# Side-chain fit between a minibinder and an HMA domain

A helix that mixes small nonpolar side chains with charged ones poses a chemical problem: a binder must cover the hydrophobic surface without stranding polar groups away from water. The target, an HMA domain-containing protein, presented such a helix and an adjoining loop to an 86-residue minibinder. All structures and binding effects described here were computed, not measured in a laboratory.

Target sequence: MIRFSVPDMNCGHCTASIEKAIVTIDPHATVTCDLTARSVEVDSALDESALKAAILDAGYGSERQT

Starting design: SPEEEFVAAMKKFARFLESKGYREYAGLSDEEIVELVRSSPPEVSFVRKLRAVKDKYPDDPEADRLYFEVLAASIELFEEIREERR

Backbone model:
Amino acid sequence: MIRFSVPDMNCGHCTASIEKAIVTIDPHATVTCDLTARSVEVDSALDESALKAAILDAGYGSERQT
Amino acid sequence: SPEEEFVAAMKKFARFLESKGYREYAGLSDEEIVELVRSSPPEVSFVRKLRAVKDKYPDDPEADRLYFEVLAASIELFEEIREERR
Repeated sequence: MIRFSVPDMNCGHCTASIEKAIVTIDPHATVTCDLTARSVEVDSALDESALKAAILDAGYGSERQT
Repeated sequence: SPEEEFVAAMKKFARFLESKGYREYAGLSDEEIVELVRSSPPEVSFVRKLRAVKDKYPDDPEADRLYFEVLAASIELFEEIREERR
């Protein structure tokens, strides 16, 4: 499980776009968005770089936490 | 450097696109490639344009692979631009 800070994630459409982008690449991924914390947790076969690229494809920058 | 990594990935994508007949990015210098993201609005606008371009070739997985290589290589560069934009 990898957690990202996504500071520009500030609405429900933001979370839906990020979830869709990751699941489109890895259909088995589990994605949990937290708008209060501005964070996204992902359990996926994709590595950190691929996940950050998927979040960017959705329109958002991210930084790995931890 | 973030600029060098982005330039390398973008040149690879540009050569692929040129082979498909799409020449907008063909023959650009290193400086011209970096300017694509510095002269544009925030990195979201550049990513949207690039995604629209790779979507011209939806049945070629190489287009998608190279697009995501450009995105991955650009991450630190986009973060620098975002910080500068305040």

Each design was built on and compared with the working design, the best one up to that point. Residues belong to the binder unless marked as the target's.

## Helix 4 and the outer surface

S74I+E79Y altered two helix 4 residues: Ser74 grazed target Leu56, and Glu79 grazed target Lys52, Ser62 and Glu63. Predicted affinity was lower than that of the starting design. No reliable binding arrangement emerged, so crowding by the larger side chains was only a possible explanation.

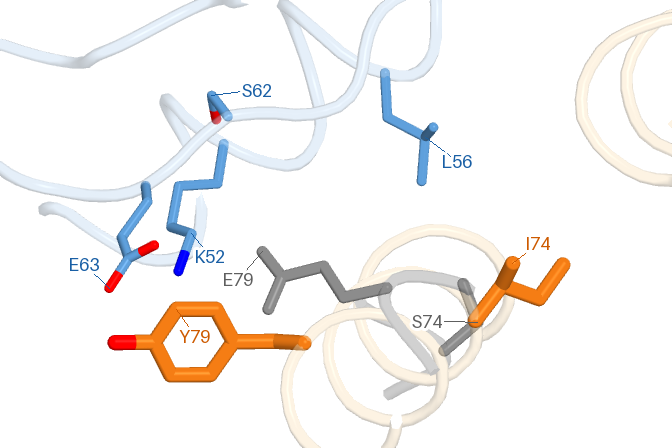
S74I+E79Y is overlaid on the earlier pose near target Lys52, Leu56, Ser62 and Glu63, with old side chains gray, new ones orange and target residues blue. The close-ups each come from a single predicted structure, whose polar contacts are dashed; the discussion ignores those that don't recur across predictions.

S1D+E18S changed Ser1 in the terminal loop and Glu18 in helix 1, neither in sustained contact with the target. Here the edits kept predicted binding about steady and were not retained. The new residues also stayed off the interface, which probably explained the result.

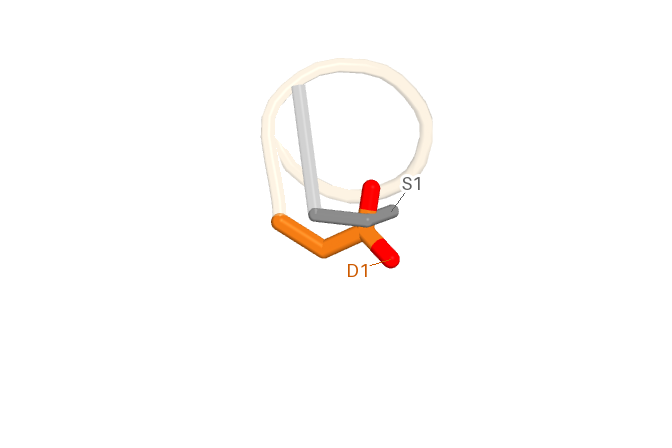
S1D is shown with the old binder overlaid on the new pose and no target residue nearby.

F68V shortened Phe68 in helix 4, whose ring lay against target Ile25, Ala53 and Asp57. This design was predicted to bind more weakly than the working design. It could not be placed with confidence, but valine was plausibly too short to span that patch.

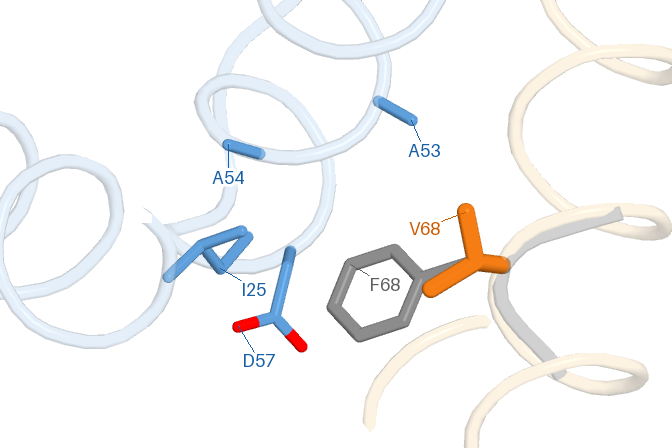
F68V is overlaid on the earlier pose beside target Ile25, Ala53, Ala54 and Asp57.

P42D+I75V replaced Pro42, a loop residue off the interface, and Ile75, which rested on target Lys52 from helix 4. Modelled association was favored, and this became the working design. Asp42 made no lasting contact, while Val75 still met target Lys52. Val44 gained target Tyr60, Phe68 lost target Ala53, and Arg82 approached the like-charged target Lys52. The smaller valine may have let the binder settle differently, although neither edit was tested alone.

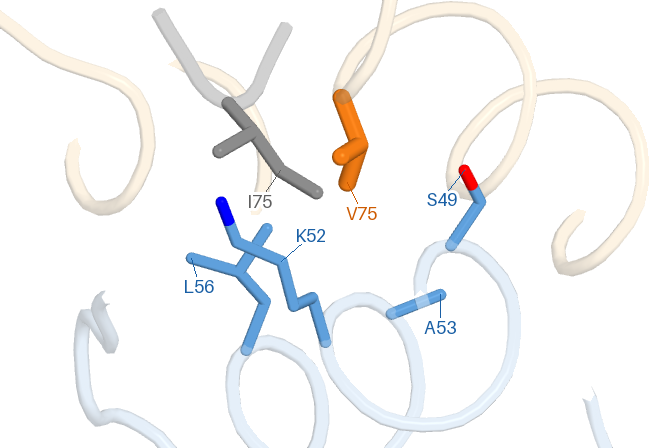
I75V is shown with target Ser49, Lys52, Ala53 and Leu56.

## Helix 3 and the neighboring face of helix 4

V47M+V75W enlarged Val47 in helix 3, which touched target Leu56, and Val75, which touched target Lys52. Computed affinity was lower than that of the working design. Met47 reached target Leu56 and Asp57, and Trp75 covered target Glu48, Ser49 and Lys52, hydrogen bonding to the serine. However, Arg51 lost its salt bridge to target Asp57, and Glu76 its hydrogen bond to target Ser49. The added bulk may have displaced polar pairs worth more than the new packing.

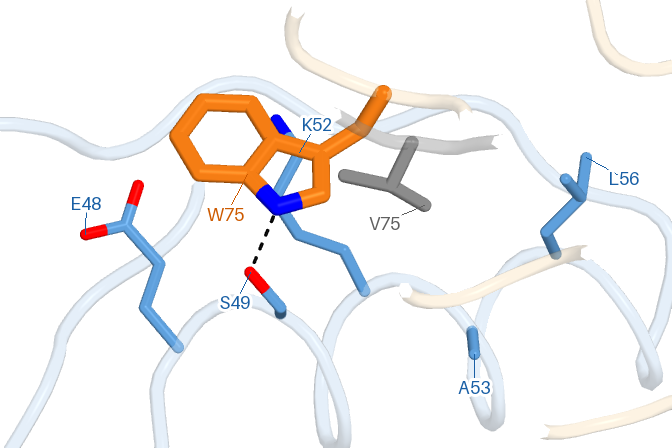
V75W is shown with target Glu48, Ser49, Lys52, Ala53 and Leu56.

V44T+V47F changed the helix 3 valines that lay against target Tyr60 and Leu56, respectively. Here the edits sharply lowered predicted binding, leaving no dependable pose. Either a hydroxyl in a nonpolar contact or an oversized ring could have been responsible.

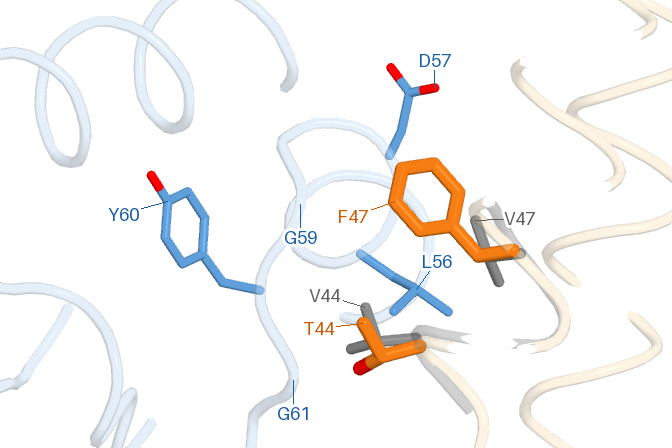
V44T+V47F is shown with target Leu56, Asp57, Gly59, Tyr60 and Gly61.

R51F+V75L replaced Arg51 in helix 3, which held target Asp57 through a salt bridge and a backbone hydrogen bond, and Val75 beside target Lys52. This design was expected to bind far more weakly, and its placement was uncertain. Phenylalanine can form neither polar interaction, a likely cost, though leucine may also have fitted poorly.

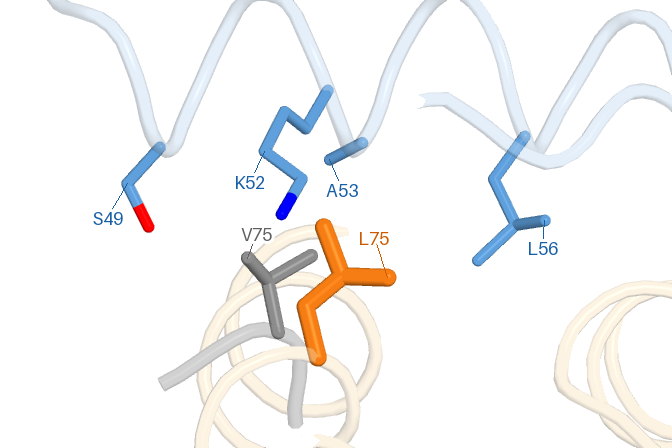
V75L is shown with target Ser49, Lys52, Ala53 and Leu56.

E43L+V47W changed Glu43 and Val47, both touching target Leu56 from helix 3. Modelled association was disfavored relative to the working design. Both replacements kept that contact, and Trp47 extended to target Asp57 and Gly59. Val44 lost target Tyr60, Phe68 and Leu71 lost target Asp57, and Glu76 neared the like-charged target Asp47. The large indole may have shifted the whole interface.

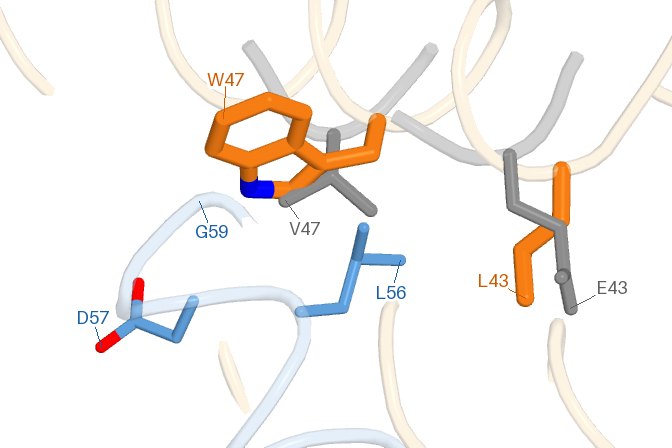
E43L+V47W is shown with target Leu56, Asp57 and Gly59.

## The target's alanine patch and the binder's periphery

A72I enlarged Ala72 in helix 4, which only brushed target Ser49 and Ala53. Predicted affinity was far higher, and the edit entered the working design. Ile72 packed against target Ala50. Because alanine projects so little, the longer binder side chain probably filled a gap and buried more nonpolar surface.

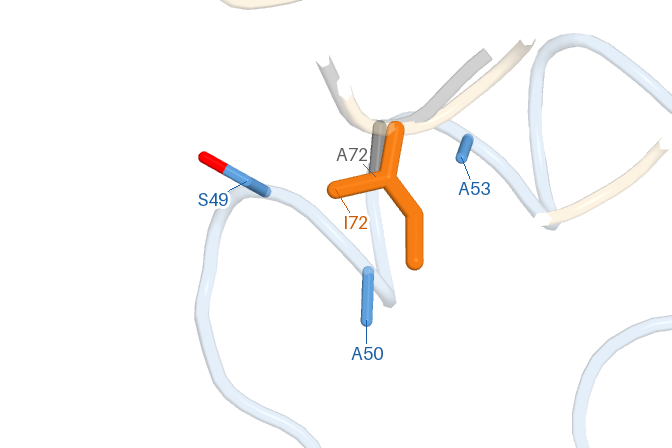
A72I is shown with target Ser49, Ala50 and Ala53.

V47A trimmed the valine lying against target Leu56. Here the edit left computed binding about level and was not carried forward. Ala47 still reached that leucine, as Val44 now did, suggesting that the lost methyl groups were dispensable.

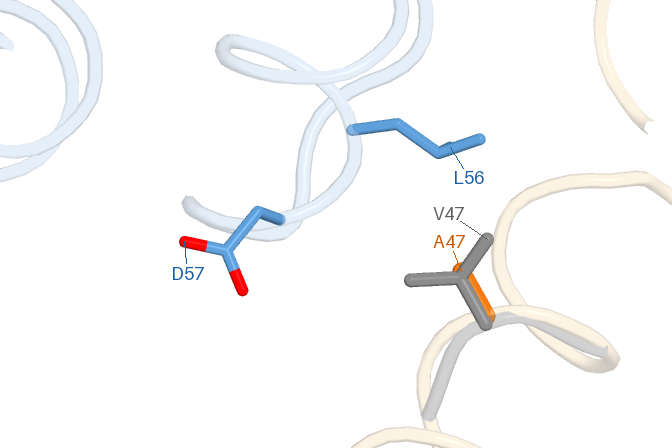
V47A is shown with target Leu56 and Asp57.

E32Q neutralized Glu32 in helix 2, which had no stable target contact. This design was predicted to bind about as strongly as the working design, which stayed in place. Gln32 also lay off the interface, where the charge apparently mattered little.

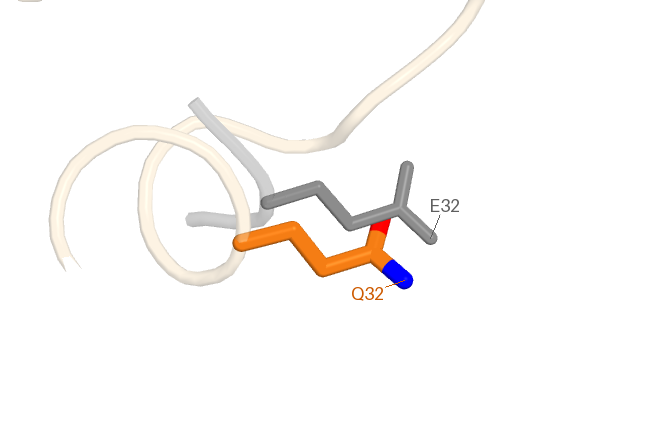
E32Q is shown with no target residue close enough to draw.

F68H+V70A changed Phe68, then against target Ile25, Ala53 and Ala54, and Val70, a helix 4 residue outside the contact surface. Modelled association was strongly disfavored. His68 merely skimmed target Asp57, Ala70 made no lasting contact, and Ile72 lost target Ala50. Together with F68V, this suggested a need for a large nonpolar group at position 68, although V70A may have contributed.

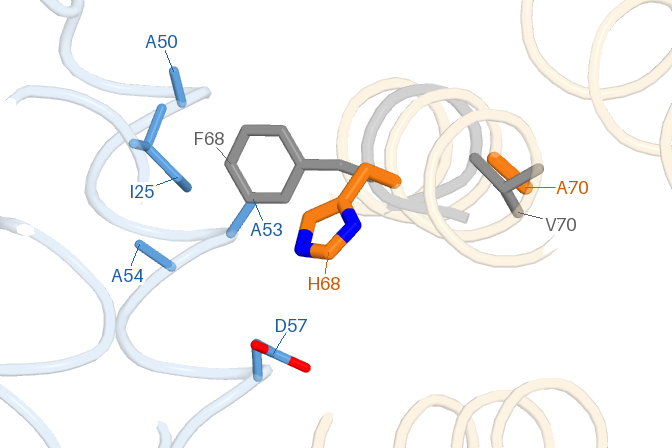
F68H+V70A is shown with target Ile25, Ala50, Ala53, Ala54 and Asp57.

V47G+S74A removed the Val47 side chain from target Leu56 and the hydroxyl from Ser74, which then had no persistent target contact. Predicted affinity was higher, and both edits joined the working design. Neither new residue engaged the target, but Ile72 gained target Ala53, and Glu76 packed against target Ser49 in place of Val75. The same shifts had accompanied V47A without benefit, so the contacts did not explain the gain.

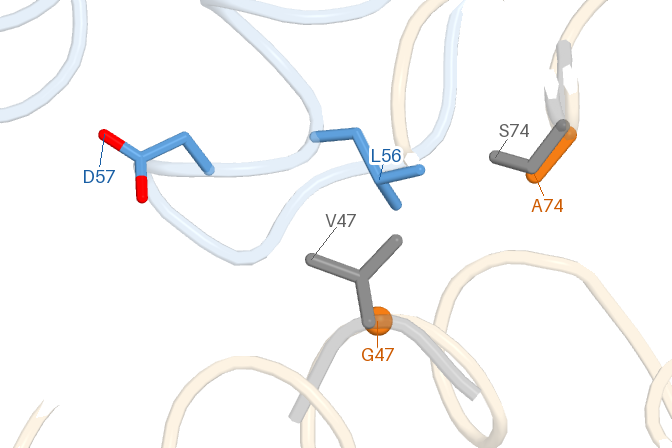
V47G+S74A is shown with target Leu56 and Asp57.

## The contacts around target Asp57

R51S+I72W replaced Arg51, hydrogen bonded to the backbone of target Asp57, and Ile72, seated on target Ala50 and Ala53. Here the edits greatly lowered expected binding. Ser51 no longer reached the target, while Trp72 met target Ser49 and Ala50 and hydrogen bonded to the serine. Val44 lost target Tyr60, and Arg82 lost a salt bridge to target Glu63. The missing backbone bond, the bulky ring or both may have unseated the binder.

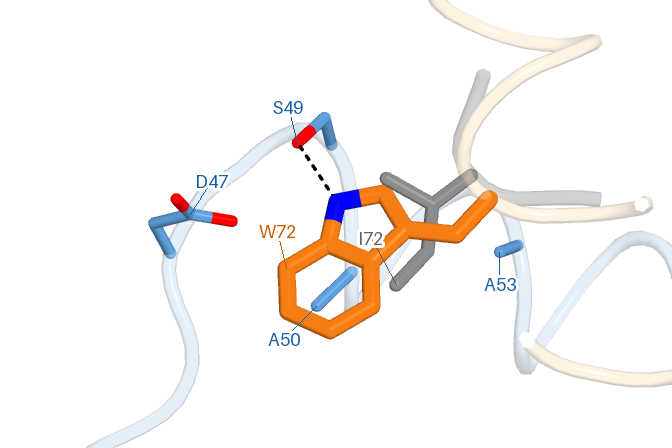
I72W is shown with target Asp47, Ser49, Ala50 and Ala53.

L71N put a polar amide in place of Leu71 in helix 4, which lay on target Ala53 and Asp57. This design was predicted to bind far more weakly. Asn71 made only glancing contact with target Ala53, Leu56 and Asp57. Although Arg51 regained its salt bridge to target Asp57, that apparently could not offset the lost hydrophobic packing.

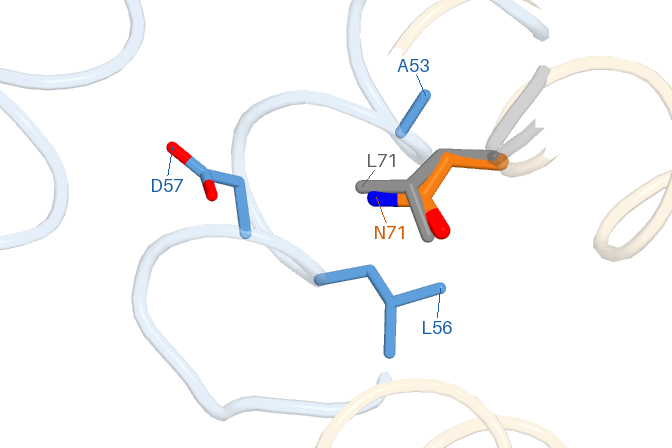
L71N is shown with target Ala53, Leu56 and Asp57.

R51K+L71E changed the arginine bonded to the backbone of target Asp57 and the leucine covering target Ala53 and Asp57. Computed association was heavily disfavored, and no trustworthy pose resulted. Glu71 would probably bury a negative charge beside the target's aspartate, and lysine might not reproduce arginine's hydrogen bonding.

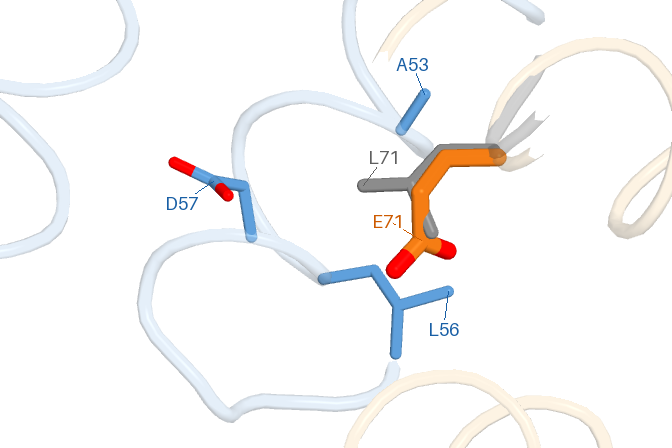
L71E is shown with target Ala53, Leu56 and Asp57.

Y67A+I72Y replaced Tyr67 in helix 4, which both packed against and hydrogen bonded to target Asp57, and Ile72 on target Ala50 and Ala53. Predicted affinity was lower than that of the working design. Ala67 lost contact, while Tyr72 met target Asp47, Ser49 and Ala50, hydrogen bonding to the aspartate. Val44 again lost target Tyr60, and Arg82 its bridge to target Glu63. The resemblance to R51S+I72W suggested that a ring at position 72 shifted the binder, though neither ring was tested alone.

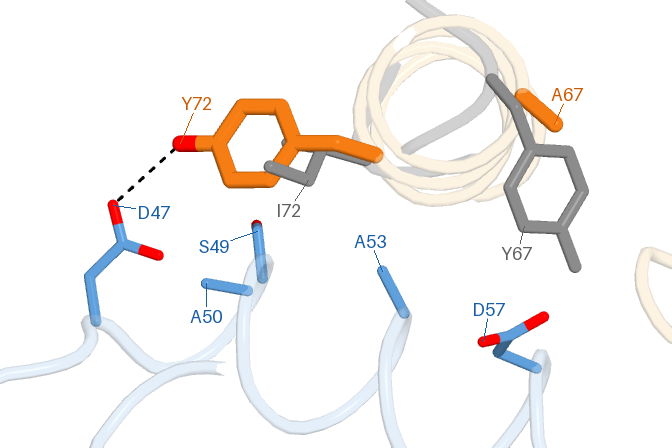
Y67A+I72Y is shown with target Asp47, Ser49, Ala50, Ala53 and Asp57.

## The interface as a whole

The best design carried P42D+V47G+A72I+S74A+I75V. It was predicted to bind far more strongly than the starting design, with a confidently modelled interface.

Final design: SPEEEFVAAMKKFARFLESKGYREYAGLSDEEIVELVRSSPDEVSFGRKLRAVKDKYPDDPEADRLYFEVLIAAVELFEEIREERR

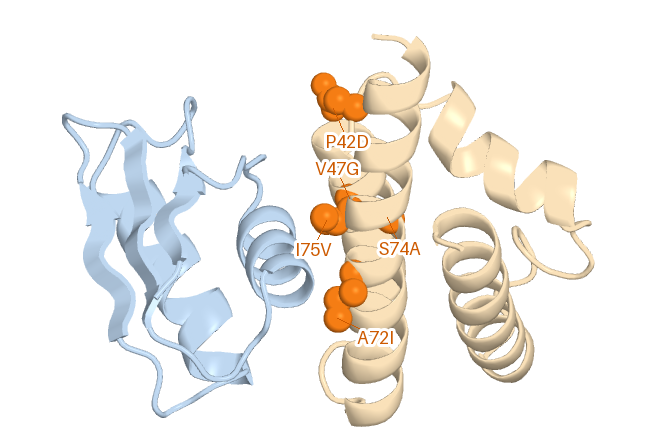
The final complex shows the target in pale blue, the binder in pale orange and side chains that differ from the start as orange spheres.

The predictions favored a hydrophobic ridge on helix 4 over target Ile25, Ala50, Ala53 and Ala54. Single edits supported each of its members: the broad ring of Phe68 and the aliphatic chains of Leu71 and Ile72. Beside the ridge, the favored designs kept Arg51 and Tyr67 as hydrogen-bond donors to target Asp57, although these were changed only in paired edits.

At the rim of the final model, Glu43 and Val44 lay against target Leu56 and Tyr60, respectively, and Glu76 hydrogen bonded to target Ser49. Glu79 and Arg82 formed salt bridges with target Lys52 and Glu63, respectively, each also near a like charge.

Paired edits further suggested a preference for compact residues at positions 47, 74 and 75. The predictions disfavored added bulk there, aromatic rings at position 72, smaller or more polar replacements for Phe68, and polar or charged groups at position 71. Overall, they favored filling the space over the target's alanines while preserving the polar contacts around them.